The target was a bacterial biotin/lipoyl-binding carrier protein, or possibly one domain of it. Its site was a patch of strands and loops in which acidic side chains lay among small and aliphatic ones.

Target sequence: MSKTLHTELAASVFKIHVSPGDRLDAGDTVATLESMKMEIPIVAEVACRIDEILVEEGDIVDEGDAVARWSGC

Starting binder, a 122-residue nanobody: QVQLVESGGGSVQAGGSLRLSCAASGSIFSSSNVGWYRQAPGKQRELVAAITRSGIIFYADFVKGRFTISRDNAKNTVYLQMNSLKPEDTAVYYCKANEAARYDDGRPQRYWGQGTQVTVSS

Backbone model:
């Protein structure tokens, strides 16, 4: 069942660390956001496989915007 | 097809003001995050200011209170008021709107304008 990973804050997308098909463990970084000059990682909360990347570097995101879709565990 | 059109660019002397407009051909701005970016010759495109769909605003450090971003959803337009302009602000200014996916079946959409030239002479 595919799930959506959302951002919890307004930010710009600084770097994307994963590609579709990648397998991650809990704590692995999916993307790094930049807010107020701080780099803020978005991490996998459980072991998963990335199905889609929904943002690009340089995008502006707001709280609740989707970053990636993932599946597995 | 949605298009973004920038306007309001031009030439001004240092210390002058310009107001840029980014108008959309549809009602995308009420659900979109909008950013103004600039690119000077030989430099990378850089974020100037942004306003998110919920109204949260960011400014780049070099703005230092000189620029103000605002949104008028009734007119599908985002503005960048630029005051106290410096020669270093000379660049092509682009607006970008992105409608992020927020639902399990949503797809992100991205729109760029063609750019508007801003030239600030000393």
């Amino acid at each position: 069942m595919s799930k959506t990973l959302h951002t919890e804050l307004a930010a710009s997308v600084f770097k994307i660390h994963v590609s579709p098909g990648d397998r991650l463990d809990a704590g692995d970084t999916v993307a790094t956001l930049e807010s107020m000059k701080m780099e803020i990682p978005i991490v996998a909360e459980v072991a998963c496989r990335i199905d889609e990347i929904l943002v690009e570097e340089g995008d502006i995101v707001d709280e609740g915007d989707a970053v990636a879709r993932w599946s597995g565990c | 097809q949605v298009q973004l059109v920038e306007s309001g660019g031009g030439s001004v002397q240092a210390g002058g003001s310009l107001r840029l407009s980014c108008a959309a051909s549809g009602s995308i701005f009420s659900s979109s995050n909008v950013g103004w970016y600039r690119q000077a010759p030989g430099k990378q495109r850089e974020l100037v200011a942004a306003i998110t769909r919920s109204g949260i605003i960011f400014y780049a450090d070099f703005v230092k209170g000189r620029f103000t971003i605002s949104r008028d959803n009734a007119k599908n337009t985002v503005y960048l008021q630029m005051n106290s302009l410096k020669p270093e602000d000379t660049a092509v200014y682009y607006c970008k709107a992105n409608e992020a996916a927020r639902y399990d079946d949503g797809r992100p959409q991205r729109y760029w304008g063609q750019g508007t030239q801003v030239t600030v002479s000393s």

Numbering runs sequentially along each chain, not by an antibody scheme. All structures were predicted, and every verdict on binding was computed from them rather than measured.

The nanobody's CDR1, CDR2 and framework gathered around target I60 and D62, while CDR3 reached across target D59, E56 and L54 to A66, R69 and H6. Each round altered the best nanobody so far, called the parent.

The first round combined I57T and F58I in CDR2, and predicted binding stayed level. Position 57 made no lasting contact with either side chain. F58 had rested against target A10, A11 and I60, whereas the smaller isoleucine reached only A11. The ring's wider coverage appeared dispensable, though new CDR3 contacts with target D59 and L54 may have compensated. The parent was retained.

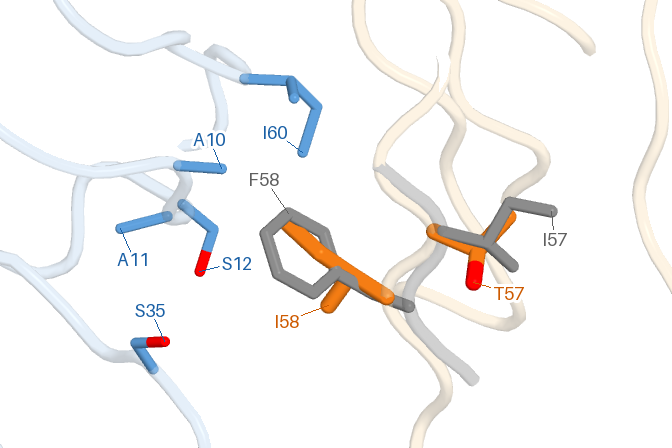
F58I and I57T near target A10, A11 and I60, with old side chains gray, new ones orange and target residues blue. Throughout, dashed lines are the polar contacts of just the one model drawn; a bond that most other predictions lack is treated as absent in the text.

A101P, in CDR3, also made no appreciable difference to the ranking and was not adopted. Alanine and proline both formed a main-chain hydrogen bond with target A66. Since proline has no amide hydrogen, the bond presumably used the binder's carbonyl oxygen, which the change preserved.

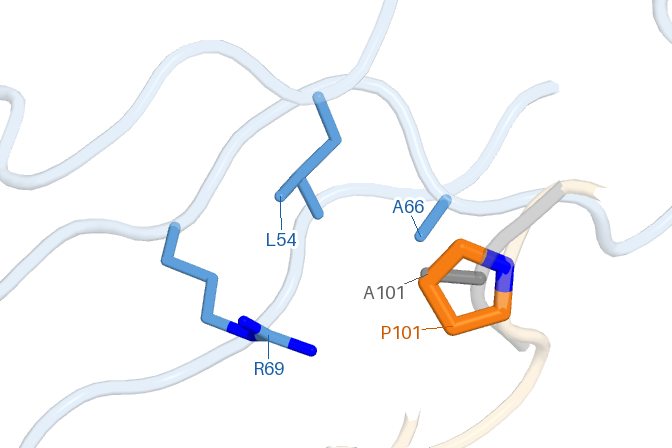
A101P with target L54, A66 and R69.

Further along CDR3, R107S was expected neither to help nor to hurt. The arginine had formed a salt bridge with target E52 but also lay near the positive R69 of the target; serine engaged neither. Attraction and repulsion may have roughly cancelled, leaving little to lose. The parent stood.

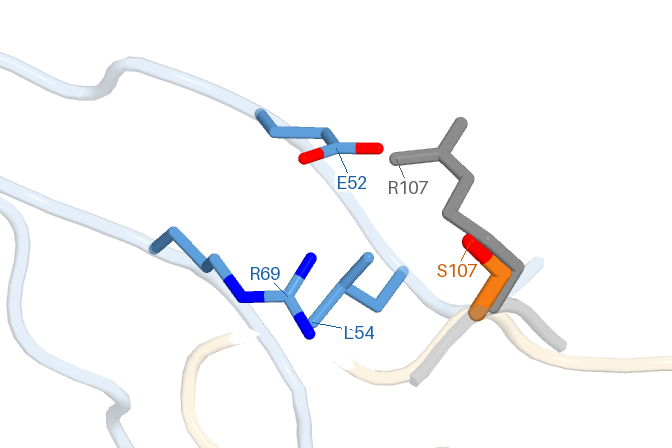
R107S with target E52, L54 and R69.

Pairing N33S in CDR1 with A101G gave a poorer predicted binder. N33 had hydrogen-bonded to the target's I60 backbone and D65 while lying against I60 and V61; serine kept only the nonpolar contact with I60. G101 lost the bond to target A66, and its neighbours R102 and Y103 lost their backbone bonds to target H6 and R69. A shortened polar side chain or a more flexible loop could each have been responsible, and both changes were dropped.

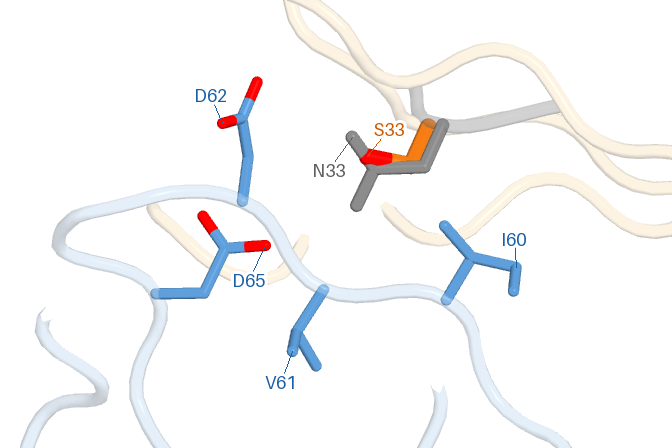
N33S with target I60, V61, D62 and D65.

N33W alone was predicted to weaken binding severely and was discarded. The complex could no longer be modelled reliably, so no new contacts could be read. The likely explanation was that a bulky indole could neither fit the asparagine's space nor reproduce its hydrogen bonds.

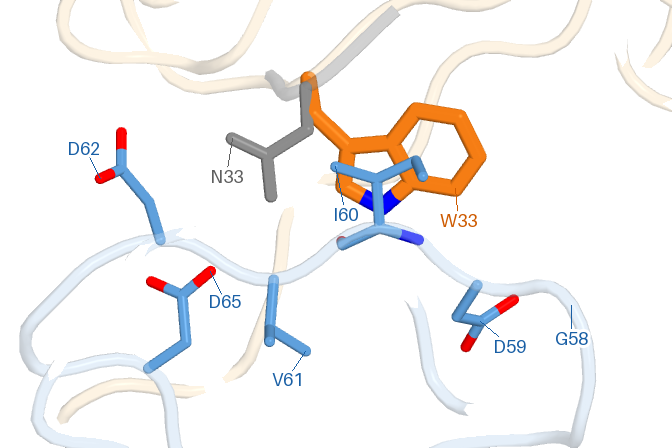
N33W with the target stretch from G58 to D62, and D65.

The next round brought R53P and I56T in CDR2 together with A101L, and the variant ranked worse. Proline still touched target D62 but gave up the arginine's salt bridge to D65 and hydrogen bond to the E63 backbone. T56 still met target A10, and L101 kept its bond to target A66 while adding side-chain contact. Position 53 was the natural suspect, although CDR3 also lost contacts with target I60 and D65. None of the changes was kept.

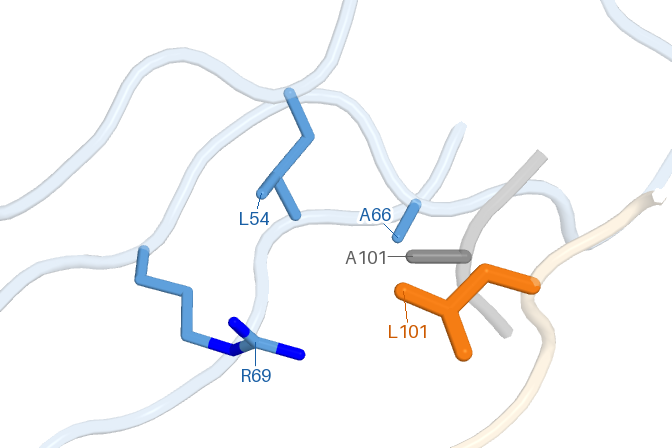
A101L with target L54, A66 and R69.

F58I returned alongside E99L and G106Q in CDR3, and this combination was expected to be a stronger binder. It became the parent. I58 again touched only target A11, position 99 stayed out of contact, and Q106 kept the glycine's backbone bond to target R69. These contacts did not explain the gain. Removing a glutamate near an acidic surface, or restraining the loop by replacing glycine, might have contributed, but neither change was tested alone.

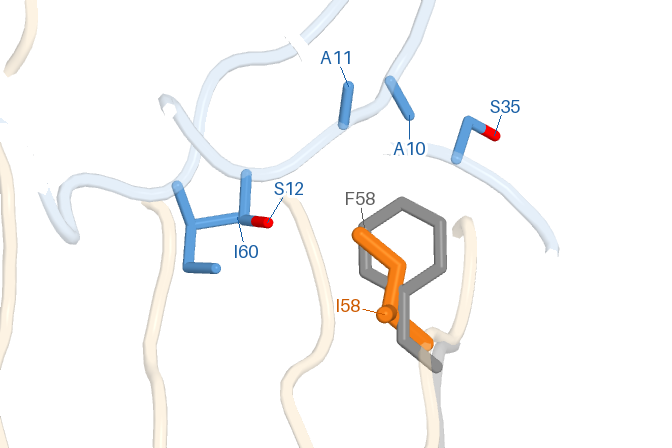
F58I with target A10, A11 and I60.

R53F was expected to hurt, and the arginine stayed. Phenylalanine merely grazed target D62 and made neither the bond to the E63 backbone nor the salt bridge to D65. Binder R102 took up a salt bridge with that aspartate but lost its backbone bond to target H6. This isolated change suggested that the acidic loop favored a positive hydrogen-bond donor over bulk alone.

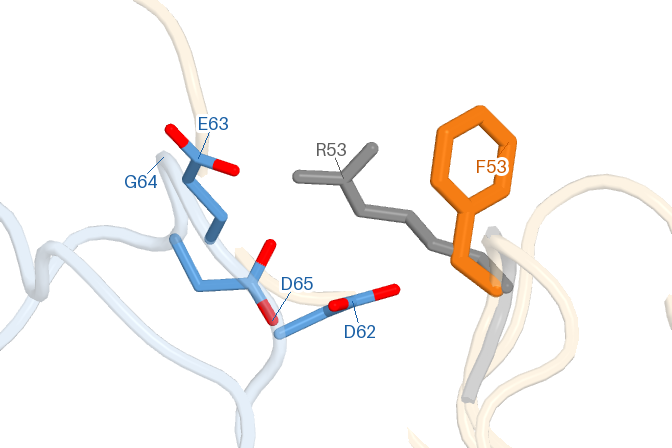
R53F with the target loop D62, E63, G64 and D65.

With I58N, the design became a poorer predicted binder and was set aside. Isoleucine had leaned on target A11; asparagine left it and only brushed target M36. As both phenylalanine and isoleucine had served here, the position seemed to need a nonpolar side chain more than a particular shape.

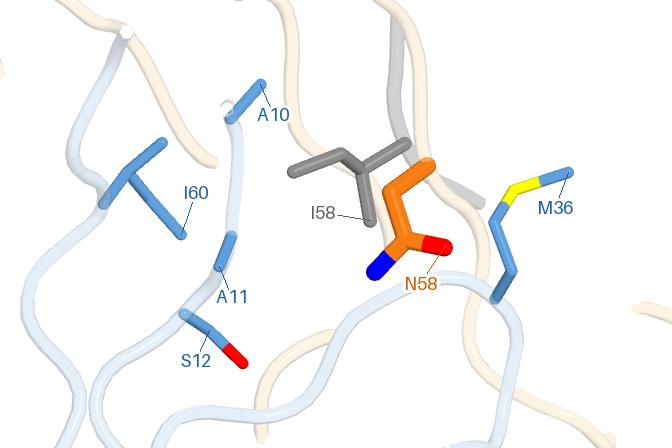
I58N with target A10, A11, M36 and I60.

Together, R53G and the CDR3 change R110T were predicted to weaken binding greatly. Glycine retained only a marginal contact with target D62. R110 had bridged to target E56 and D59 and hydrogen-bonded to the L54 backbone, and threonine replaced none of this. The pair, which was not kept, stripped positive partners from separate acidic patches, though the share owed to R110T remained unknown.

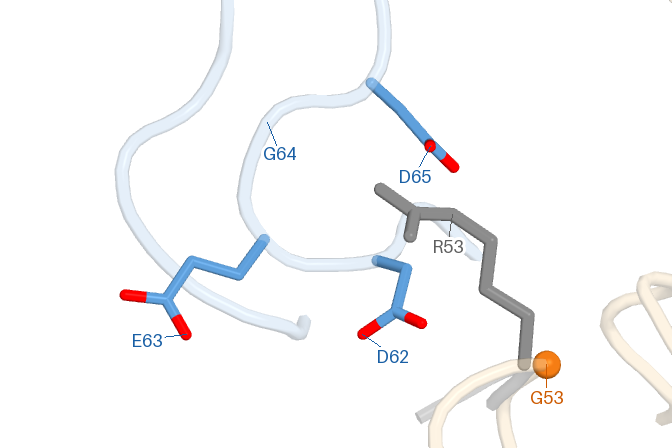
R53G with target D62, E63, G64 and D65.

A variant carrying N33V, P108W and R110E ranked far worse and yielded no trustworthy model of the complex. Valine lacked the hydrogen-bonding amide of N33, tryptophan added bulk where proline had met target L54, and glutamate put negative charge where arginine had paired with target E56 and D59. Any of these could have disrupted the interface, and the parent was left as it was.

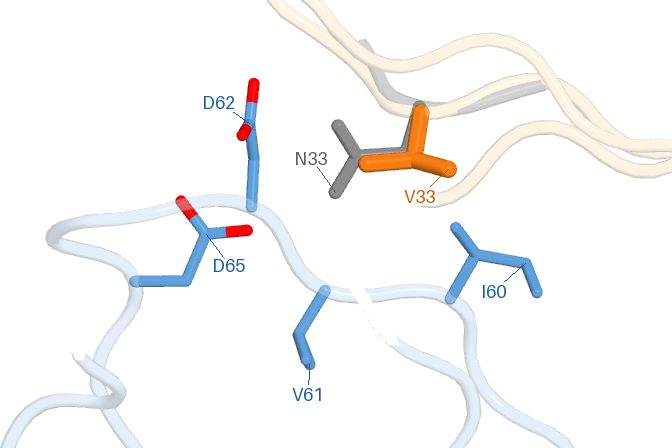
N33V, laid onto the parent's pose, with target I60, V61, D62 and D65.

N98F, in CDR3, was predicted to strengthen binding and was carried forward. In the parent, the asparagine had hydrogen-bonded to target D59. Phenylalanine instead lay against both D59 and V55 of the target. Covering this partly nonpolar surface was apparently worth more than a hydrogen bond that water could also supply.

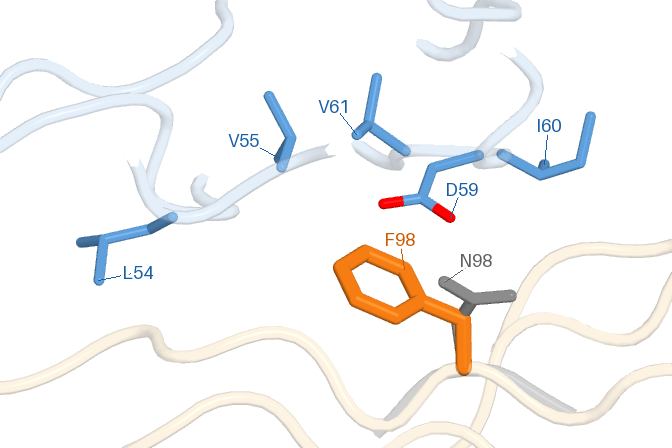
N98F with target V55, D59 and their neighbours L54, I60 and V61.

Y103I with R107Q left the ranking essentially unchanged, so neither was adopted. Position 103 bonded to target R69 through its backbone, which isoleucine did as well as tyrosine. Q107 exchanged the salt bridge to target E52 for a hydrogen bond and removed the like charge near R69. As with serine, the arginine seemed expendable.

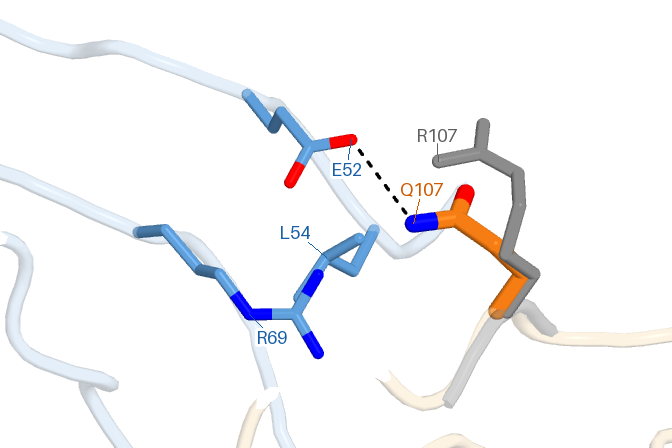
R107Q with target E52, L54 and R69.

Y103K and Q109E, both in CDR3, produced a better predicted binder, which became the parent. Lysine kept the backbone bond to target R69, and position 109 had no persistent contact before or after. Binder N33 regained a contact with target V61, but that had also happened with I58N, which ranked worse. The contacts therefore offered no clear explanation, and neither change could be credited separately.

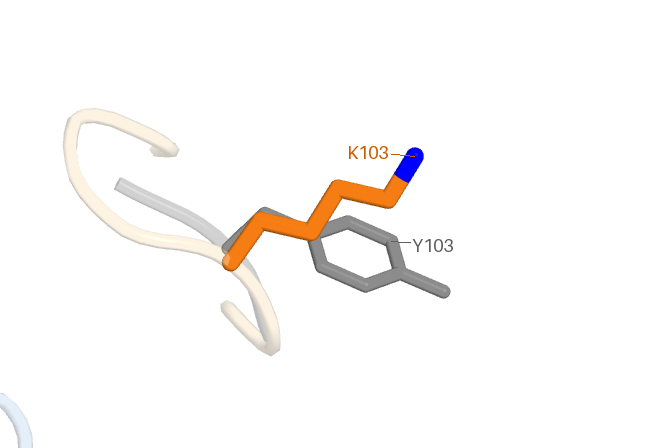
Y103K, with no target residue close enough to be drawn.

In CDR2, S54D left expected binding about where it was and was not taken up. Serine had hydrogen-bonded to target D62 through both backbone and side chain. Aspartate kept the backbone bond and sat against D62 despite their like charges. The surviving bond, and perhaps the neighbouring binder R53, may have made this tolerable.

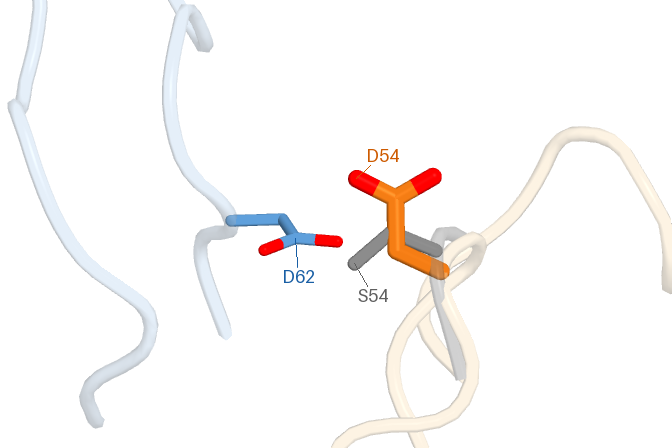
S54D with target D62.

A50I in CDR2, with K96Y and A101V in CDR3, was expected to be a much weaker binder and was rejected. I50 still touched target I60, and Y96 now did too, trading the lysine's salt bridge to target D59 for a hydrogen bond. V101 lost the bond to target A66. The nanobody shifted, separating its L47, I58 and R102 from target I60, A11 and H6, respectively. Crowding around I60 was a plausible cause, but so were the lost charge and the branched valine.

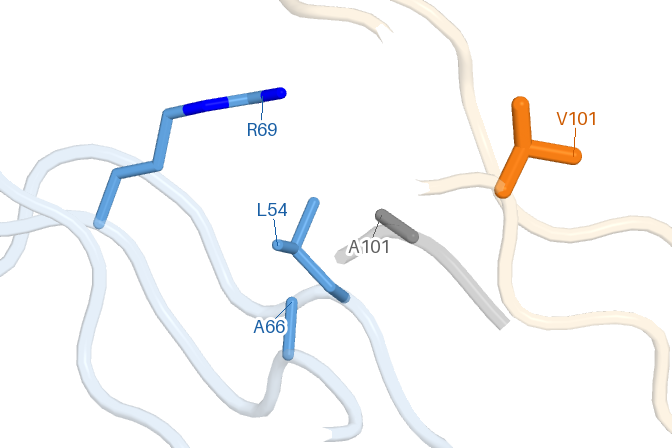
A101V with target L54, A66 and R69.

The best design overall was the one formed by adding Y103K and Q109E to the earlier F58I, E99L, G106Q and N98F. It ranked far better than the start, with a confidently predicted interface.

Final sequence: QVQLVESGGGSVQAGGSLRLSCAASGSIFSSSNVGWYRQAPGKQRELVAAITRSGIIIYADFVKGRFTISRDNAKNTVYLQMNSLKPEDTAVYYCKAFLAARKDDQRPERYWGQGTQVTVSS

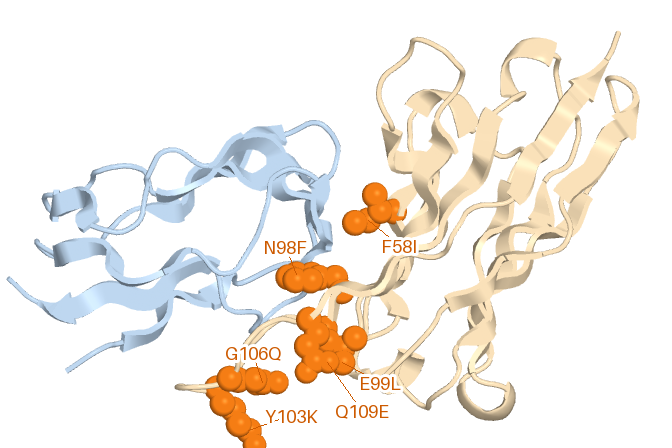
The final complex, with the target pale blue, the binder pale orange and side chains that differ from the start as orange spheres.

The predictions favored a binder that met this target's acidic patches with positive side chains: R53 at target D65 and, on evidence from combined changes only, K96 at D59 and R110 at E56 and D59. They favored a compact hydrogen-bonding asparagine at binder position 33, facing target I60 and D65, with T52 and S54 engaging target D62. Nonpolar side chains suited binder position 58, against target A11, and position 98, where phenylalanine covered target V55 and D59. CDR3 held target A66, H6 and R69 through its backbone, leaving latitude in side chains such as 103, and the salt bridge from position 107 was optional. The predictions argued against bulk at 33, a polar amide at 58 and loss of the arginine at 53, and more tentatively against removing the other arginine at 110, crowding target I60 or disturbing the backbone bond at binder position 101.